# Design review of a nanobody against ferrous iron transport protein A

The starting design was a 119-residue nanobody (VHH) modelled against a loop and neighbouring strands of ferrous iron transport protein A from Bacillota. All structures and binding effects here were computed, not measured.

Target sequence: MTKLSNLKPGQSGIIKNINLDGSARRRIMQLGITEGESIRVEKYAPLGDPLEISIRGYNLCFRKSEAEKIILV

Starting design: EVQLVESGGGLVQAGGSLRLSCAASGFTVSLYIMYWYRQAPGKQRVVVASIMDDGGTVYSNSVKGRFTISRDNAKNTVYLQMNSLKPEDTAVYYCARGSIRSPTDIDHWGQGTQVTVSS

In silico complex, binder last:
Amino acid sequence: MTKLSNLKPGQSGIIKNINLDGSARRRIMQLGITEGESIRVEKYAPLGDPLEISIRGYNLCFRKSEAEKIILV
Amino acid sequence: EVQLVESGGGLVQAGGSLRLSCAASGFTVSLYIMYWYRQAPGKQRVVVASIMDDGGTVYSNSVKGRFTISRDNAKNTVYLQMNSLKPEDTAVYYCARGSIRSPTDIDHWGQGTQVTVSS
Repeated sequence: MTKLSNLKPGQSGIIKNINLDGSARRRIMQLGITEGESIRVEKYAPLGDPLEISIRGYNLCFRKSEAEKIILV
Repeated sequence: EVQLVESGGGLVQAGGSLRLSCAASGFTVSLYIMYWYRQAPGKQRVVVASIMDDGGTVYSNSVKGRFTISRDNAKNTVYLQMNSLKPEDTAVYYCARGSIRSPTDIDHWGQGTQVTVSS
């Protein structure tokens, strides 16, 4: 099972599950992060947290703990 | 104008402690990821600790358990508490500010403060 946090810079995957709940899930959904979307890891901050991802051509920052709960196909 | 001014460096015996300070002006530190880097003689500048806008902290393996990054938002200052110092910690230590748009980009550096650990 591949998590978003397992991708190296430049790697992409398709979101299978978002295992967040409550306000964290709502925030992620409001950002357009939904199941079935393609997501790419662009870079990690120097110590690996946070990470920058891109979706539909724009960039967002995730905390590593959030990325660990996003499962890819 | 953004400025980062480090202080607190010096000469210390192995096993000793120092606390570095990074006084920031021209921006609010709690809105940015703030870093401590170090550069040993003849080596590249490498990151040792970060503190994120939400207060989360991350450390390199070489300092984990010995160093603590913190901040005082009222004083707009970032700290590095350095305990159990070793000769290999000898370096110039730099405070750095991460870019809001890209967490991997450093957009400002301080001038650095020398830390020398003698055996």

Numbering runs sequentially along each chain, not by an antibody scheme. The binder's Ile33, Tyr35, Val47 and Val58 covered the target loop's nonpolar Pro46, Leu47 and Pro50. CDR2 met the target's Asp49 and Arg63, while CDR3 lay against its Lys43 to Ala45, Pro50, Glu52 and Cys61. Each variant was made from the best design so far, the incumbent, and compared with it.

1. Ser50→Arg replaced a CDR2 serine that only grazed target Leu47. Once it was in the sequence, predicted affinity was lower, and the edit was dropped. No reliable pose emerged, though arginine may have been too bulky so close to the target loop.

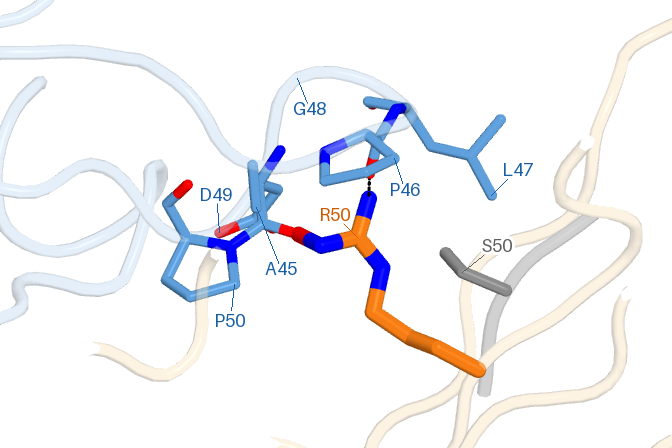
Ser50→Arg is shown by target Ala45 to Pro50, with the old side chain gray, the new one orange and target residues blue. Dashes in these pictures mark polar contacts in a single prediction; the text goes by what most predictions agree on, which may be fewer bonds.

2. Met52→Tyr/Pro103→Glu changed a methionine lying against target Asp49, Pro50 and Arg63, and a proline resting on target Pro50 and Cys61. With both edits, the binder was predicted to hold the target far less firmly, and the incumbent stayed. The variant's placement was uncertain. A rigid ring at 52 or an acid near target Glu52 could have been responsible.

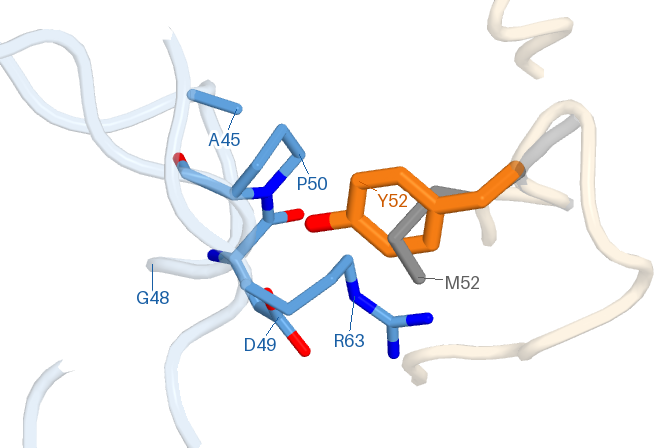
Met52→Tyr is shown near target Asp49, Pro50 and Arg63, with the variant laid onto the earlier design's pose.

3. Ile33→Ala/Val58→Ile altered the residues covering target Pro50 and Leu47, respectively. With these in place, the modelled binder appeared to underperform the incumbent and was set aside. Its contacts could not be established, but alanine may have left the proline less covered, or isoleucine may have crowded the leucine.

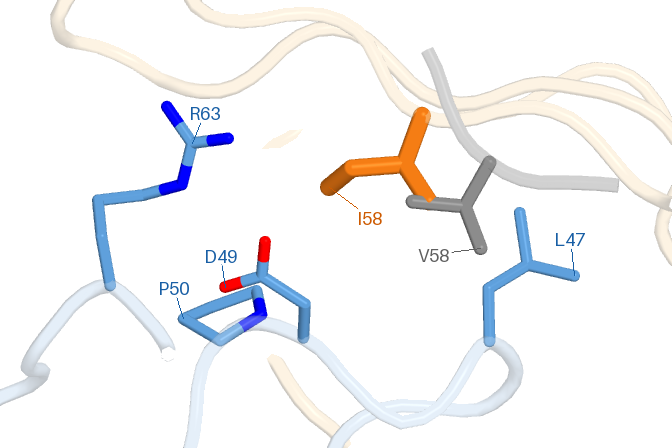
Val58→Ile is shown with target Leu47, Asp49, Pro50 and Arg63.

4. Val58→Ile/Thr104→Ile changed the valine on target Leu47 and a CDR3 threonine that lay along target Lys43, Tyr44 and Ala45, hydrogen-bonding to the lysine. The variant showed reduced predicted binding and was not kept. There was no dependable pose. Losing the threonine hydroxyl was a plausible cost, although Val58→Ile had now featured in two setbacks.

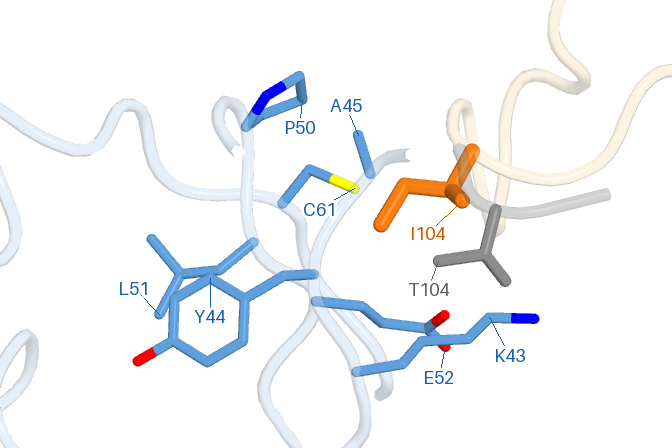
Thr104→Ile is shown among target residues including Lys43, Tyr44 and Ala45.

5. Gly56→Asp/Ser102→Arg replaced a CDR2 glycine that scarcely reached target Arg63 and a CDR3 serine hydrogen-bonded to target Lys43 and Glu52. Once both were present, predicted affinity was much higher, and this variant became the incumbent. Asp56 formed a salt bridge with target Arg63, and Arg102 formed one with target Glu52 while packing against it. Binder Tyr37 also met target Pro46, and Thr104 met target Leu51. Together these gains probably outweighed Arg102's closeness to the positive target Lys43, Thr104's lost hydrogen bond to that lysine, and Met52's lost contact with target Pro50. Neither edit was tested alone.

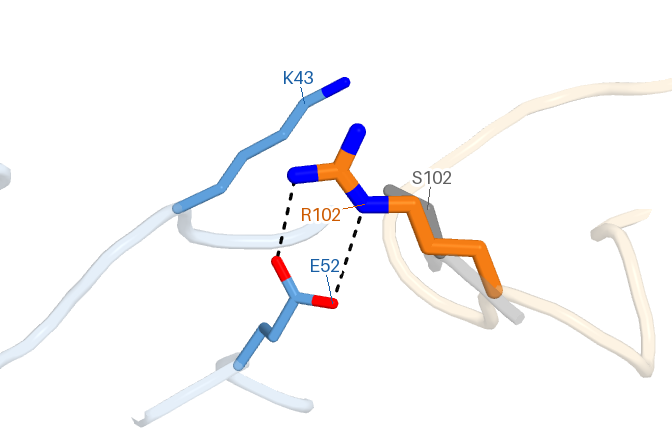
Ser102→Arg is shown with target Lys43 and Glu52.

6. Tyr35→Ser/Thr104→Asp changed the CDR1 ring on target Pro46 and the threonine now touching target Lys43, Tyr44, Ala45, Leu51 and Glu52. With this pair, the binder was expected to grip the target much less firmly, so neither edit was retained. It could not be placed with confidence. Serine probably gave up the ring's packing, and aspartate may have been repelled by target Glu52.

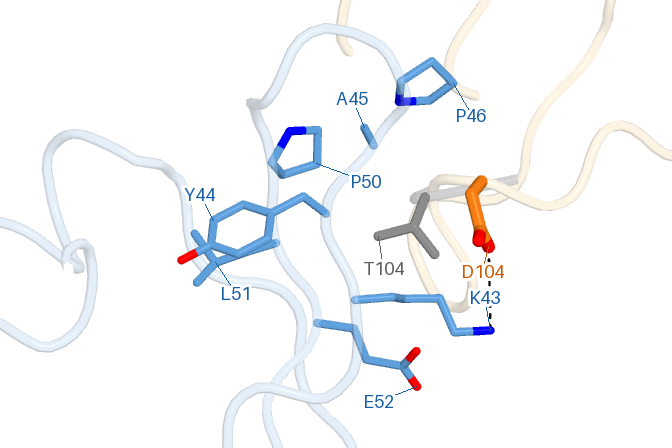
Thr104→Asp is shown with target Lys43 to Pro46 and Pro50 to Glu52.

7. Ile33→Val/Tyr35→Ile shrank the CDR1 side chains on target Pro50 and Pro46. With both in place, the modelled binder fell far short of the incumbent, which stood. No trustworthy pose resulted. Since both replacements were hydrophobic, size and shape seemed to matter against these prolines.

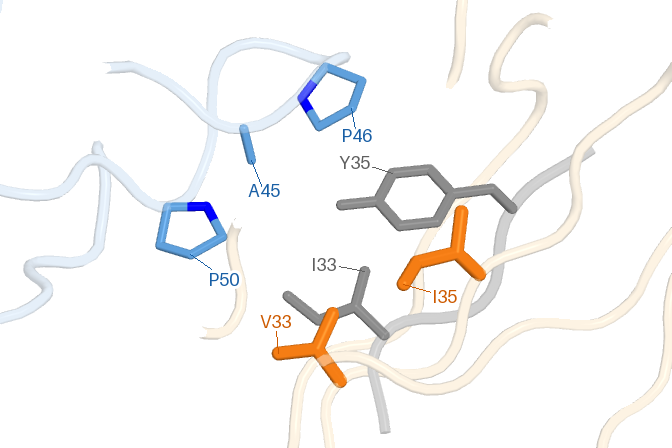
Ile33→Val/Tyr35→Ile is shown with target Ala45, Pro46 and Pro50.

8. Met52→Leu/Val58→Lys changed the methionine against target Asp49 and Arg63 and the valine against target Leu47. The variant showed improved predicted binding and became the incumbent. Leu52 kept both contacts, while Lys58 still packed against target Leu47 and added a salt bridge to target Asp49. Lysine's long hydrocarbon stem and charged tip plausibly suited those two neighbours, though Leu52 may have contributed. Arg102 was no longer close to target Lys43, but like charges now lay near each other elsewhere: Lys58 by target Arg63, and Asp56 by target Asp49.

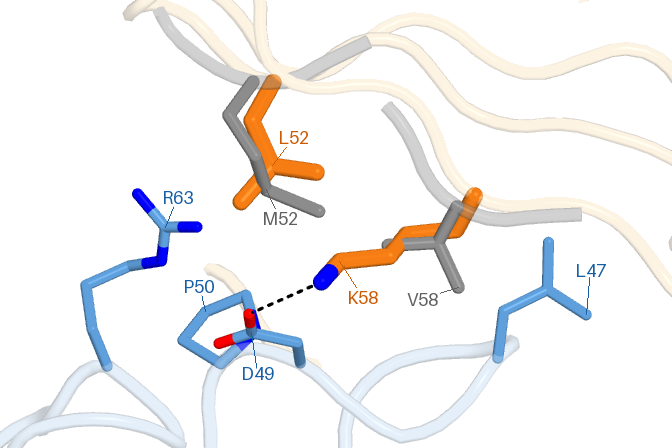
Met52→Leu/Val58→Lys is shown with target Leu47, Asp49, Pro50 and Arg63.

9. Ser50→Thr/Asp105→Ser altered the serine brushing target Leu47 and the CDR3 aspartate salt-bridged to target Lys43. Once these were introduced, computed affinity fell, and both were discarded. Thr50 packed against the leucine, and Ser105 hydrogen-bonded to the lysine. Trading a charge pair for a neutral hydrogen-bond partner likely cost more than any benefit from the added methyl group.

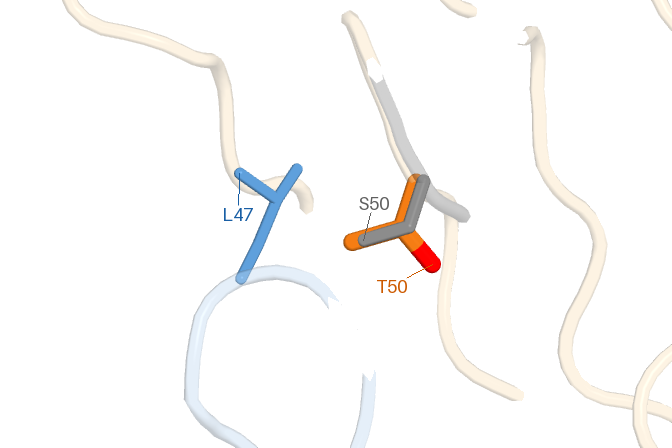
Ser50→Thr is shown beside target Leu47.

10. Tyr35→Trp/Asp54→Asn changed the tyrosine on target Pro46 and a CDR2 aspartate paired with target Arg63. With these edits, the binder held the target far less firmly in the prediction, and the incumbent remained. Trp35 spread across target Ala45 to Leu47, but Asn54 hardly reached the arginine. Asp56 also lost its bridge to it, and Leu52 left target Asp49. Although binder Asp53 took up a bridge to the arginine, the disturbed charge network was a likely cause, with tryptophan's bulk another possibility.

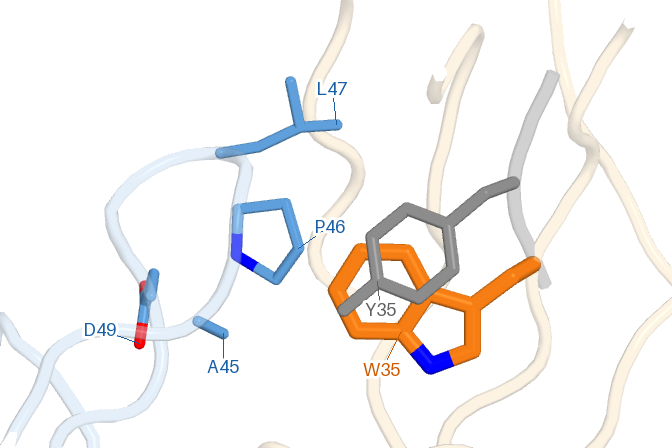
Tyr35→Trp is shown with target Ala45, Pro46, Leu47 and Asp49.

11. Tyr35→Asn/Thr104→Arg replaced the ring on target Pro46 and the threonine nestled against target Lys43 to Ala45, Leu51 and Glu52. With both in place, the binder was predicted to trail the incumbent by a wide margin and was dropped. Its pose was unresolved. Lost ring packing at 35 and crowding at 104 were both reasonable explanations.

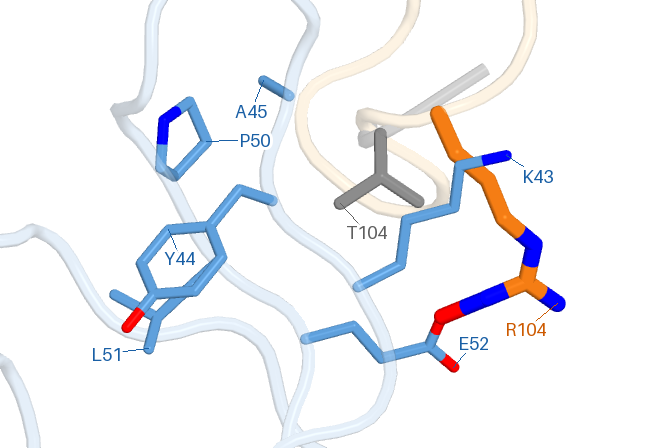
Thr104→Arg is shown with target Lys43 to Ala45 and Pro50 to Glu52.

12. Pro103→Arg changed a CDR3 proline that, in the incumbent, rested on target Cys61. The variant showed improved computed binding and was carried forward. Arg103 lay against both Pro50 and Cys61 of the target without forming a salt bridge. Its longer side chain probably covered this patch more fully, and the gain could be assigned to this single edit.

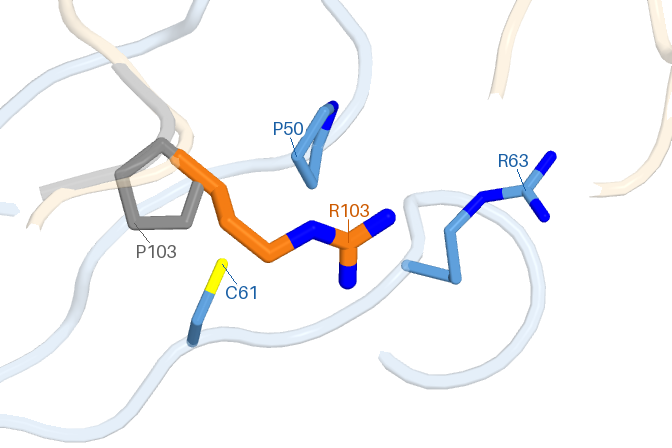
Pro103→Arg is shown with target Pro50, Cys61 and Arg63.

13. Asp54→Tyr/Asp56→Gln replaced both acids bridging to target Arg63, the second of which also sat near target Asp49. Once they were replaced, expected affinity was lower, and the incumbent was kept. Tyr54 leaned on the arginine and hydrogen-bonded to target Asp49, which Gln56 only skimmed. Leu52 lost its packing against the arginine, as did Arg102 against target Glu52. The neutral contacts apparently could not make up for the salt bridges.

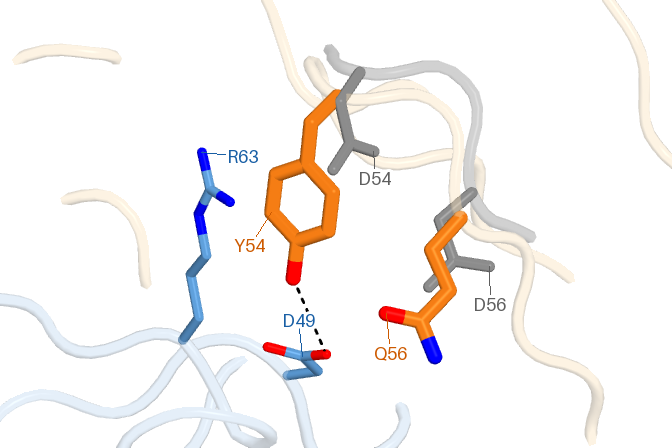
Asp54→Tyr/Asp56→Gln is shown with target Asp49 and Arg63.

14. Arg102→Ala/Thr104→Gln changed the arginine paired with target Glu52 and the threonine against target Lys43 to Ala45, Leu51 and Glu52. With these edits, the binder's predicted hold was much weaker, and neither was adopted. Ala102 made no lasting contact. Gln104 hydrogen-bonded to target Glu52 but left target Tyr44 and Leu51, and binder Tyr37 came away from target Pro46. The missing salt bridge and reduced packing probably both contributed.

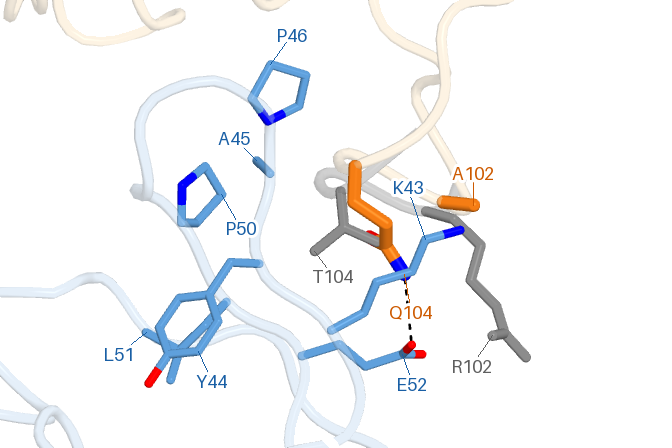
Arg102→Ala/Thr104→Gln is shown with target Lys43 to Pro46 and Pro50 to Glu52.

15. Ser50→Leu/Arg102→Gly replaced the serine at the edge of target Pro46 and Leu47, and the arginine bridging to target Glu52. With both in place, the modelled binder greatly underperformed the incumbent and was set aside. Leu50 packed against target Leu47, while Gly102 made only glancing contacts. Arg103 left target Pro50 and Cys61 to pair with the glutamate, which Asp105 also approached, and Thr104 lost target Lys43. This suggested a costly rearrangement of CDR3, though Leu50 could have shared the blame.

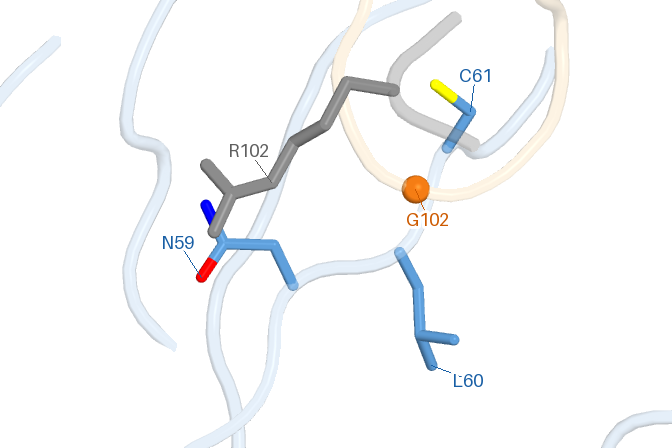
Arg102→Gly is shown with target Asn59, Leu60 and Cys61, with the old binder laid onto the new pose.

16. Thr104→Phe changed only the threonine against target Lys43 to Ala45, Leu51 and Glu52. The variant showed reduced predicted binding and was not retained. Phe104 kept those neighbours and added target Pro50 and Cys61. Leu52 also reached that proline, and Arg103 gained a backbone hydrogen bond to target Lys43 and a salt bridge to target Glu52. However, Arg102 lost the glutamate, and binder Tyr37 lost target Pro46. The ring seemingly displaced interactions worth more than those it brought.

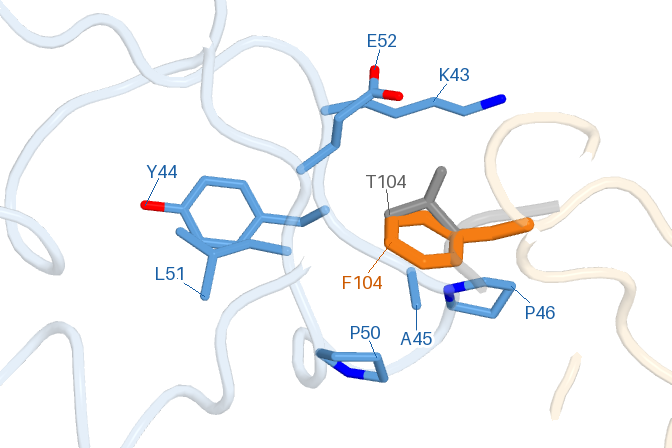
Thr104→Phe is shown with target Lys43 to Pro46 and Pro50 to Glu52.

The best design overall was variant 12, carrying Met52→Leu/Gly56→Asp/Val58→Lys/Ser102→Arg/Pro103→Arg. It was predicted to bind far better than the start, with a confidently modelled interface.

Final design: EVQLVESGGGLVQAGGSLRLSCAASGFTVSLYIMYWYRQAPGKQRVVVASILDDGDTKYSNSVKGRFTISRDNAKNTVYLQMNSLKPEDTAVYYCARGSIRRRTDIDHWGQGTQVTVSS

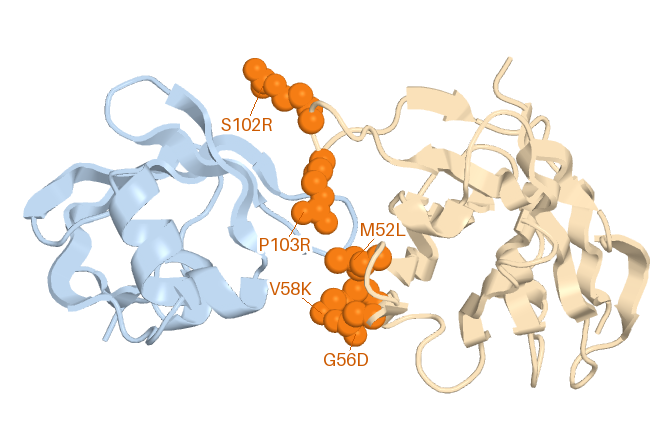
The whole final complex is shown with the target pale blue, the binder pale orange and side chains that differ from the start as orange spheres.

The predictions favored a binder that covered the target's nonpolar loop and matched the charges around it. For packing, that meant Ile33 on target Pro50, aromatic Tyr35 and Tyr37 on target Pro46, and Val47 on target Pro46 and Leu47. Leu52 lay against target Asp49 and Arg63, and the long Arg103 across target Pro50 and Cys61. For charge, it meant acids at 54 and 56 for target Arg63, lysine at 58 for target Asp49, arginine at 102 for target Glu52, and aspartate at 105 for target Lys43. The compact threonine remained the preferred residue at 104.

The predictions argued against enlarging binder Ser50, replacing Tyr35 or Thr104, and removing the salt-bridging side chains. Among those edits only Ser50→Arg and Thr104→Phe were tested alone, so the other cautions rest on paired edits. Extra contact was not favored when it came at the expense of the established charge pairs.